The site on this beta/gamma crystallin poses a mixed chemical problem. Aromatic side chains lie among charged residues and exposed loop backbone, so a binder has to cover greasy surface without stranding polar groups away from water. The binder here is a nanobody, and both chains are numbered sequentially rather than by an antibody scheme.

Target sequence: MKSSFRSVVRGVAISSALGAALVLGQAGIAQAATPGVFKLCSGGNFDSFATFTERGGFSTFVVRRGTCQSFKYGGNHAERVDIKVANSDRYIGSLSYDGRVGANVRTVNGPSFYTF

Starting nanobody: EVQLVESGGGLVQAGGSLRLSCAASGRTSGILIMGWFRQAPGKERTFVARIRWDYDFTYYADSVKGRFTISRDNAKNTVYLQMNSLKPEDTAIYYCAAQVQYPDEEPKTYWGQGTQVTVSS

In silico complex, binder last:
């Protein structure tokens, strides 16, 4: 693995399922994304924002460390969203956001992020 | 609903300076980001610099770092681009852009009509 920093292993998008394992009844899936909503939480020691590259490159408000912000941006197809450090414009990584499902993103030190 | 008017372009010799201004009018309360892009003849429009209203930080393309400075005057809803040490390759139409965002609306980007900058060698 060459560029682990760009790996989505840091983006834990999941929901899945329930994994499992549980087999059964995965109770407590409390963090599912909300259709039409992009949620960004700045969970590291830095402020962050996101850029919607396919929508003219617009950026979200800066989300201050220790806070979350939800953005009702809609959308009807998967599109690239870039996650960045606010005070340097440093690219952290990208995710596929599909407004039909929504996405929840939390940044962490590294810098990195995961979906939840 | 936002109008942007650029000014300050012109002809200047290499090594010289110009200061561009961009005044925003209309429904300006939602301006989040303003910035400058430029387009040379036959080329695509490229990013030059931007400044945010919600965060005290400025951003520059690598090709202009150290030579250009973006600043703002919040009372006038105006941004400026101070361009120093100009080179012939800085010749372009310079466009002001504003990203406007309100709660419960998708963000919108507005563009000015552009101001010509010509740097002669």
């Amino acid at each position: 693995m060459k560029s682990s920093f760009r790996s989505v292993v840091r983006g834990v998008a999941i929901s899945s399922a329930l994994g499992a394992a549980l087999v059964l009844g995965q109770a407590g899936i409390a963090q599912a994304a909300t259709p039409g909503v992009f949620k960004l939480c700045s969970g590291g020691n830095f402020d962050s924002f996101a850029t919607f590259t396919e929508r003219g490159g617009f950026s979200t408000f800066v989300v201050r460390r220790g806070t979350c912000q939800s953005f009702k941006y809609g959308g009807n197809h998967a599109e690239r969203v870039d996650i960045k450090v606010a005070n340097s414009d440093r690219y952290i990584g990208s995710l596929s956001y599909d407004g039909r499902v929504g996405a929840n993103v939390r940044t962490v030190n590294g810098p990195s992020f995961y979906t939840f | 609903e936002v109008q942007l008017v650029e000014s300050g372009g012109g002809l200047v010799q290499a090594g010289g300076s110009l200061r561009l201004s961009c005044a925003a009018s209309g429904r300006t309360s939602g301006i989040l980001i303003m910035g400058w892009f430029r387009q040379a003849p036959g080329k695509e429009r490229t990013f030059v610099a931007r400044i945010r209203w919600d965060y005290d930080f400025t951003y520059y393309a690598d090709s202009v770092k150290g030579r250009f400075t973006i600043s703002r005057d919040n009372a006038k809803n105006t941004v400026y681009l101070q361009m120093n040490s100009l080179k012939p390759e800085d010749t372009a139409i310079y466009y002001c852009a504003a990203q406007v965002q309100y709660p419960d609306e998708e963000p919108k980007t507005y563009w000015g009509q552009g101001t010509q900058v010509t740097v002669s060698s």

Every structure and binding verdict here comes from computation, not experiment. Each step alters the template, meaning the best design so far, and is judged against it.

## Step 1: I31H

With I31H in CDR1, the design scores about level with the template. Ile31 has no steady target contact, whereas histidine rests against target Phe61. The pose shifts, and the binder's Arg50 and Arg52 gain hydrogen bonds, but its Leu32 leaves target Phe61 and its Arg50 loses a salt bridge to target Asp89. Gains and losses appear to cancel, and the change is not kept.

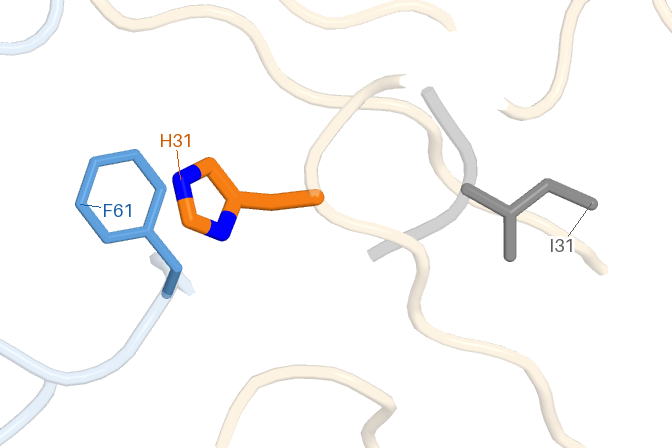
I31H beside target Phe61, with the old side chain in gray, the new one in orange and the target in blue. Each close-up shows one of several predicted models, with close polar atoms joined by dashes; the text counts only contacts that most of the models share.

## Step 2: D54Q and Q99L

Pairing D54Q in CDR2 with Q99L in CDR3 makes the design far less likely to bind, by the model. In the template, Asp54 and Gln99 hydrogen-bond to the backbone of target Val62 and Ser59, respectively. The variant has no reliable pose. Leucine's side chain cannot form such a bond, a plausible cost, although either change could be responsible.

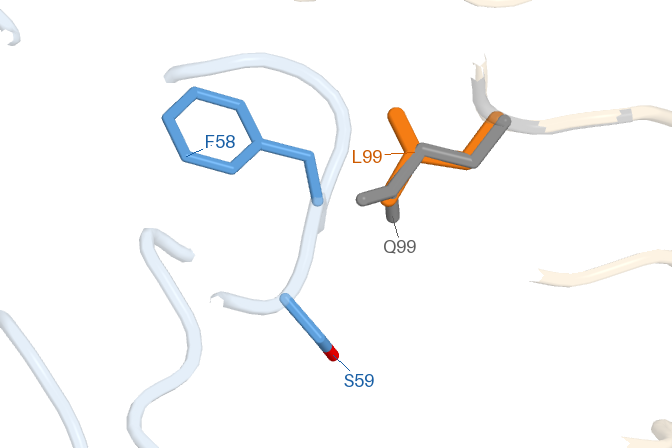
Q99L overlaid on the template's pose, near target Phe58 and Ser59.

## Step 3: Q101F and T109R

The CDR3 pair Q101F and T109R outperforms the template in silico. Phe101 gives up glutamine's hydrogen bonds to target Ser59 and Tyr73 but still lies against Phe61 and Tyr73, aromatic neighbours that should suit a ring. Arg109 reaches the backbone of target Gly56, where threonine had no lasting contact. Their contributions cannot be separated here, and both enter the template.

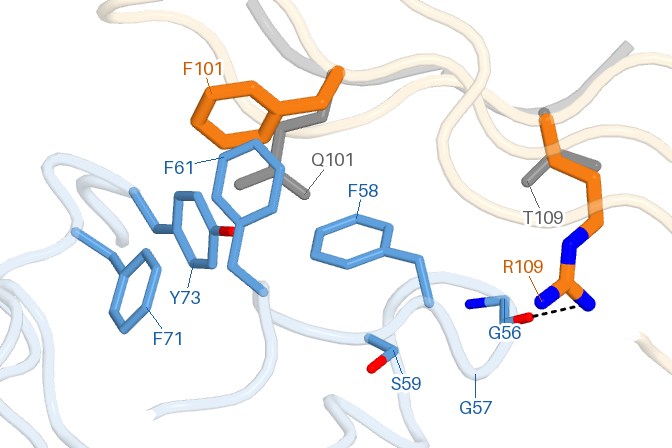
Q101F and T109R with target Gly56, Ser59, Phe61 and Tyr73.

## Step 4: R52F

R52F, in CDR2, is predicted to bind more tightly. Arg52 hydrogen-bonds to target Ser59 and the Thr60 backbone while touching Val62. Phenylalanine keeps Val62 and adds target Phe49 and Phe61. Covering this hydrophobic patch seems to outweigh the lost hydrogen bonds, including one from the binder's Asp54 to the target backbone. Phe52 is carried forward.

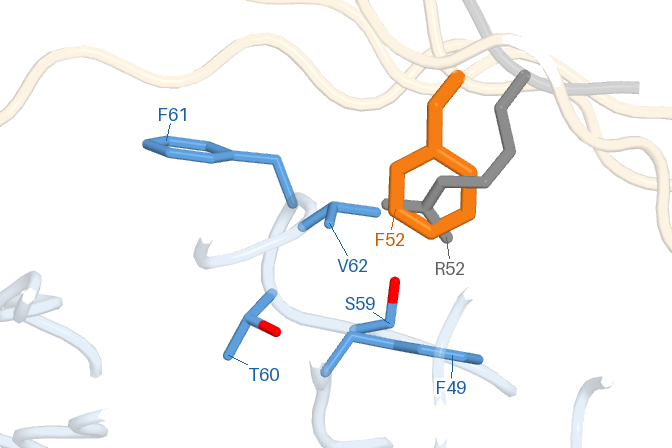
R52F among target Phe49, Ser59, Thr60, Phe61 and Val62.

## Step 5: Q99E and R109Y

Together, Q99E and R109Y score far below the template. Both original residues touch target Phe58 and bond to nearby backbone, Gln99 at Ser59 and Arg109 now at Arg55 and Gly56. The model cannot place the variant with confidence. Glutamate lacks the amide's hydrogen-bond donor and tyrosine lacks arginine's flexible, charged tip, so either might loosen the hold on this loop.

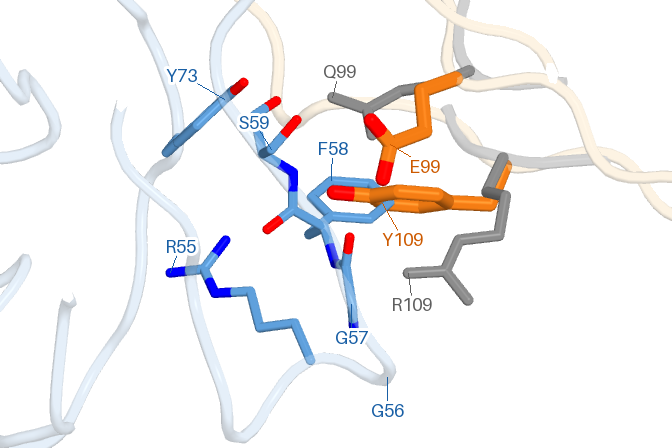
Q99E and R109Y overlaid on the template's pose, by target Arg55, Gly56, Phe58 and Ser59.

## Step 6: F101D

F101D alone is predicted to bind much more weakly. The template's Phe101 sits among target Phe61, Phe71 and Tyr73, and no dependable pose emerges with aspartate. A short carboxylate probably covers little of these rings and is costly to pull out of water.

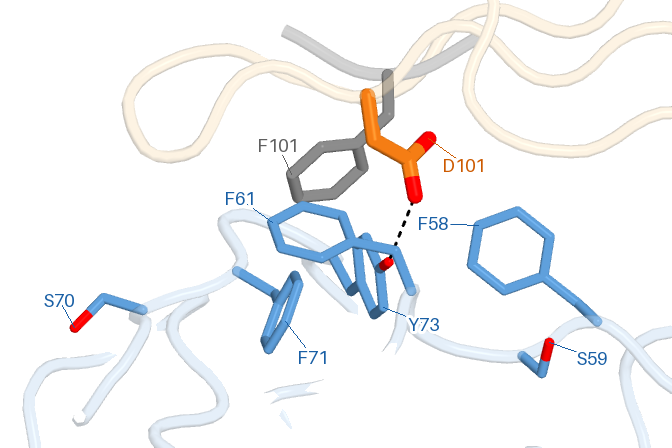
F101D with target Phe61, Phe71 and Tyr73.

## Step 7: I33V and F57K

Combining I33V in CDR1 with F57K in CDR2 underperforms badly in silico. The binder's Ile33 only grazes target Ser59 to Phe61, while its Phe57 lies on target Asn87 and Ser88. Valine shortens one side chain, and lysine replaces the other's flat face with a flexible cation. The variant's placement is uncertain, leaving the cause unresolved.

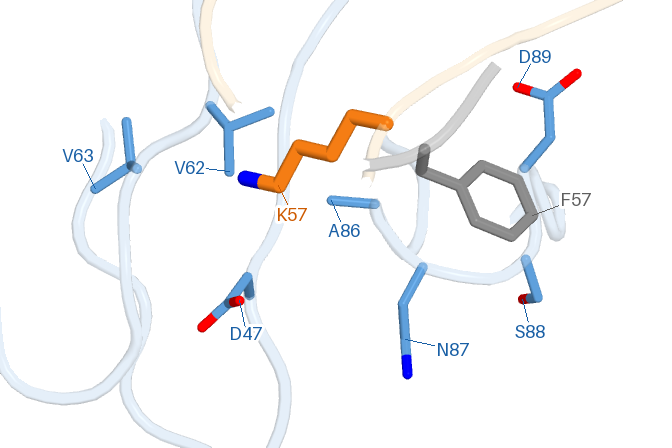
F57K overlaid on the template's pose, near target Asn87 and Ser88.

## Step 8: F52H and P103E

With F52H and the CDR3 change P103E, the model finds binding far less likely and settles on no pose. Histidine is more polar than Phe52 and may fit poorly against target Phe49, Phe61 and Val62. The binder's Pro103 makes no regular contact, but replacing it could loosen CDR3 and adds charge to an already acidic loop.

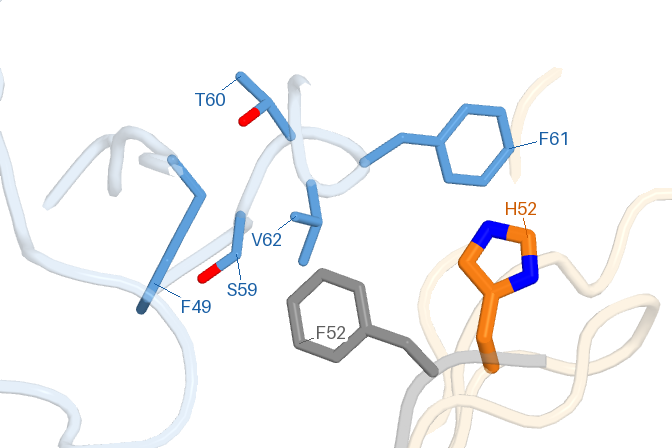
F52H facing target Phe49, Phe61 and Val62.

## Step 9: Y55L and P107I

Y55L plus P107I scores far below the template. In CDR2, Tyr55 hydrogen-bonds to target Asp47 and nestles against Val62, Arg64, Ala86 and Asn87. In CDR3, Pro107 touches target Phe58 and Tyr73. No trustworthy new contacts are available, but leucine removes both ring and hydroxyl, and isoleucine releases proline's backbone constraint. Either loss could matter.

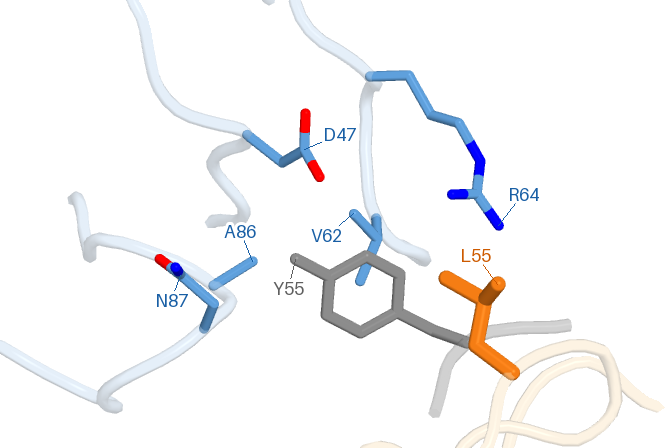
Y55L overlaid on the template's pose, among target Asp47, Val62, Arg64, Ala86 and Asn87.

## Step 10: F52Y and E105Y

The design carrying F52Y and E105Y is predicted to bind far more weakly, and it lacks a convincing pose. Tyrosine at 52 would bring a hydroxyl toward target Phe49, Phe61 and Val62, perhaps without room or a partner. Glu105 in CDR3 merely brushes target Lys72, yet trading its charge for a bulky ring may also contribute.

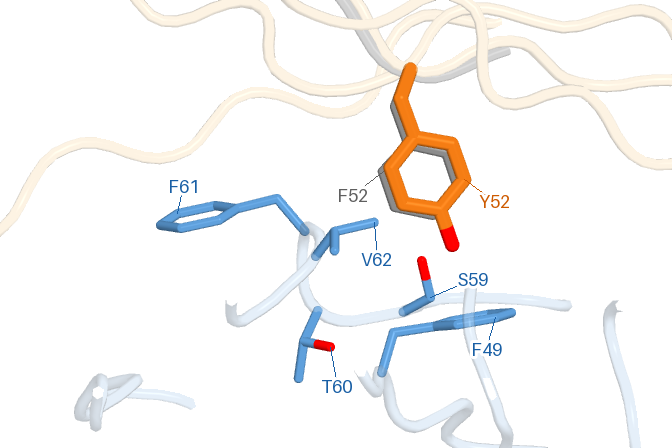
F52Y overlaid on the template's pose, beside target Phe49, Phe61 and Val62.

## Step 11: R109Q

On its own, R109Q underperforms by a wide margin in silico. Arg109 leans on target Phe58 and bonds to the backbone of Arg55 and Gly56, whereas the glutamine variant cannot be placed reliably. Glutamine can also donate hydrogen bonds, so arginine's reach or its flat, charged tip is probably what counts in this template.

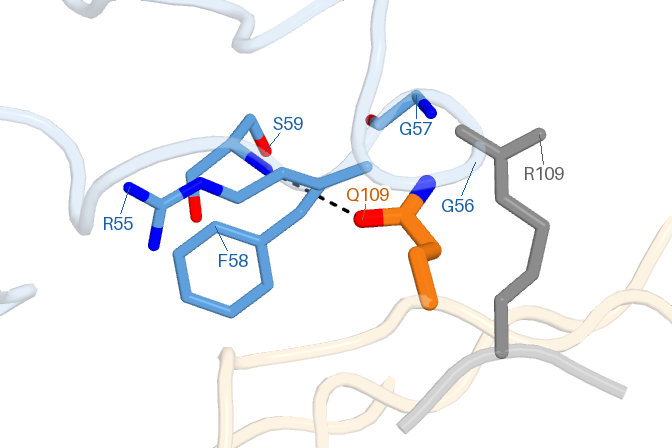
R109Q alongside the target loop from Arg55 to Ser59.

## Step 12: F52H and R109T

F52H with R109T, a return to the starting threonine, leaves the design much less likely to bind, by the model. No clear pose results. Threonine is probably too short to reach target Arg55 and Gly56, and histidine may weaken the packing against target Phe49, Phe61 and Val62. The share of each is unknown.

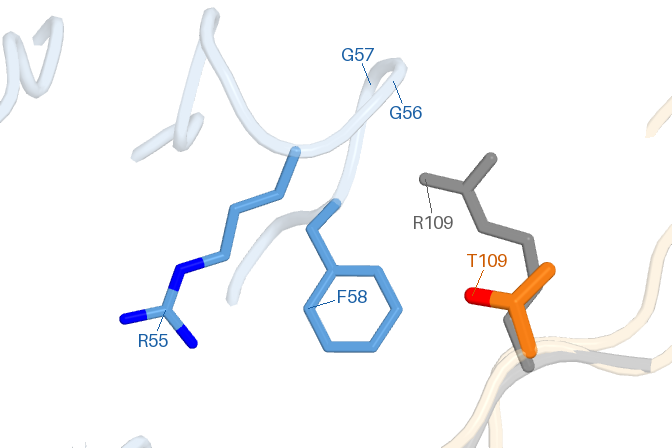
R109T overlaid on the template's pose, by target Arg55 to Phe58.

## Step 13: I31L and F101Y

I31L and F101Y together score far below the template. Leu31, like isoleucine, makes no stable contact. Tyr101 keeps target Phe61 but loses Phe71 and Tyr73, and the binder's Tyr59 loses its contact with target Phe49 and its bond to the Ala86 backbone. The added hydroxyl may displace the ring and disturb the wider fit, though an effect of Leu31 is not excluded.

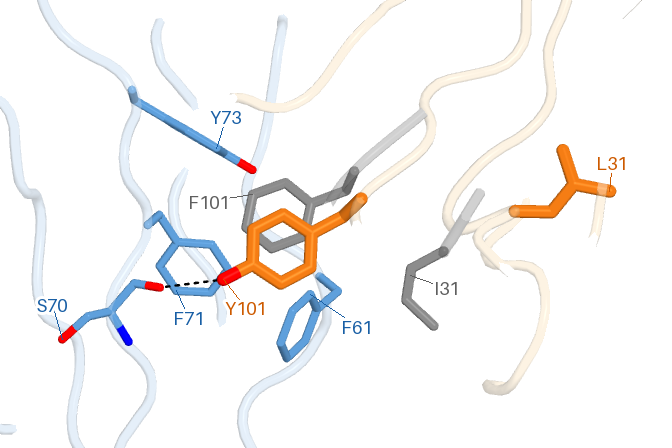
F101Y and I31L with target Phe61, Ser70, Phe71 and Tyr73.

## Step 14: F52L and F57I

For F52L with F57I, predicted binding is much weaker. CDR2 loses the ring that meets target Phe49, Phe61 and Val62 and the ring over target Asn87 and Ser88, and the model finds no firm arrangement. Both replacements are hydrophobic, which suggests that size or shape matters at one or both positions.

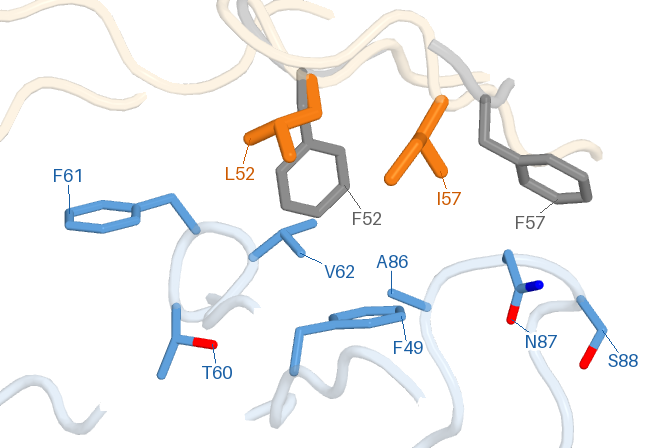
F52L and F57I overlaid on the template's pose, near target Phe49, Phe61, Val62, Asn87 and Ser88.

## Step 15: Q99W

Q99W heavily underperforms the template in silico. Gln99 fits against target Phe58 while bonding to the Ser59 backbone, and tryptophan yields no credible pose. Its large ring probably cannot reproduce that geometry, which is consistent with the earlier pairs containing leucine or glutamate here.

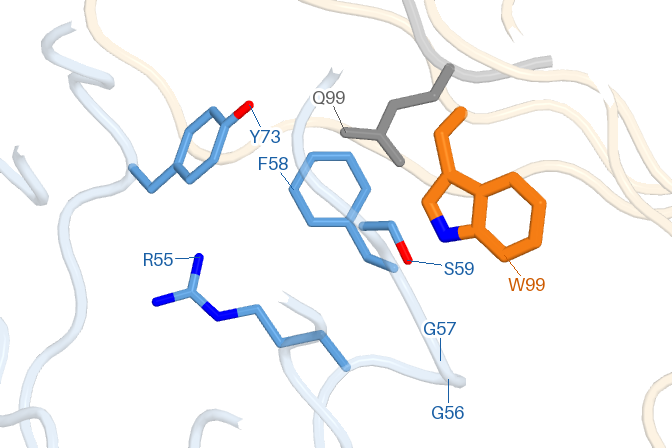
Q99W overlaid on the template's pose, near target Phe58, Ser59 and Tyr73.

## Step 16: G30I and I31H

The CDR1 pair G30I and I31H scores above the template, and both are kept. His31 gains contact with target Phe61, while position 30 has no steady contact before or after. The binder's Ala97, Phe101 and Glu106 pick up target Phe58, Thr60 and Lys72, respectively, although its Arg109 loses the bond to Gly56. Since I31H was neutral in step 1, the gain may reflect Ile30 reshaping the loop or the intervening changes to the template.

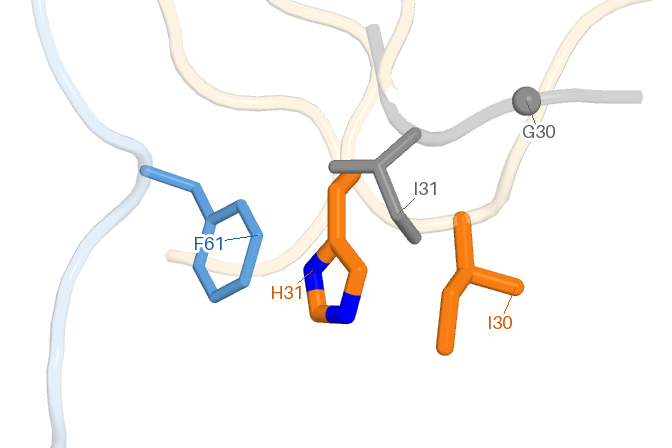
G30I and I31H near target Phe61.

## The resulting design

The best design comes from step 16 and carries G30I, I31H, R52F, Q101F and T109R. It scores far above the starting nanobody, although its predicted interface is only moderately confident.

Final sequence: EVQLVESGGGLVQAGGSLRLSCAASGRTSIHLIMGWFRQAPGKERTFVARIFWDYDFTYYADSVKGRFTISRDNAKNTVYLQMNSLKPEDTAIYYCAAQVFYPDEEPKRYWGQGTQVTVSS

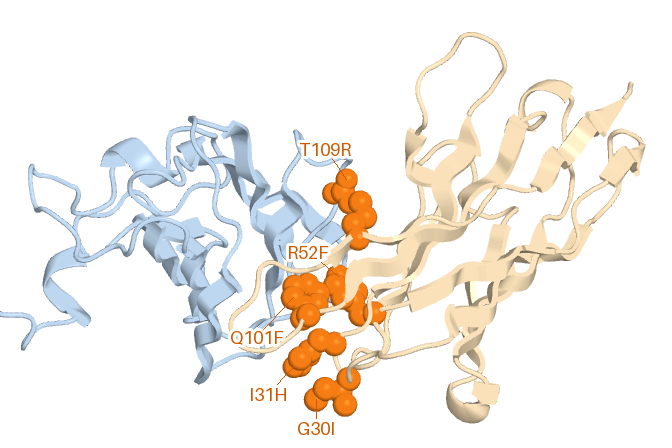
The whole final complex, with the target in pale blue, the binder in pale orange and side chains that differ from the start as orange spheres.

## What the predictions favor

The predictions favor plain aromatic rings on the target's hydrophobic surface, with binder Phe52 against Phe49, Phe61 and Val62, and binder Phe101 against Phe61 and Phe71. Along the target loop from Arg55 to Ser59, they favor side chains that bond to backbone while leaning on Phe58, as the binder's Gln99 and Arg109 do. Single changes support all four choices.

The binder's Tyr55, Phe57 and Tyr59 extend the aromatic cover toward target Asp47 and Ala86 to Asp89. Its His31 meets target Phe61, its Pro107 meets Tyr73, and its Glu106 forms a salt bridge with Arg55. The individual worth of these residues is less certain.

The model argues most directly against aspartate at binder position 101, tryptophan at 99 and shortening Arg109 to glutamine. Paired changes add caution about giving Phe52 or Phe101 a hydroxyl, or swapping the CDR2 rings for aliphatic or more polar side chains.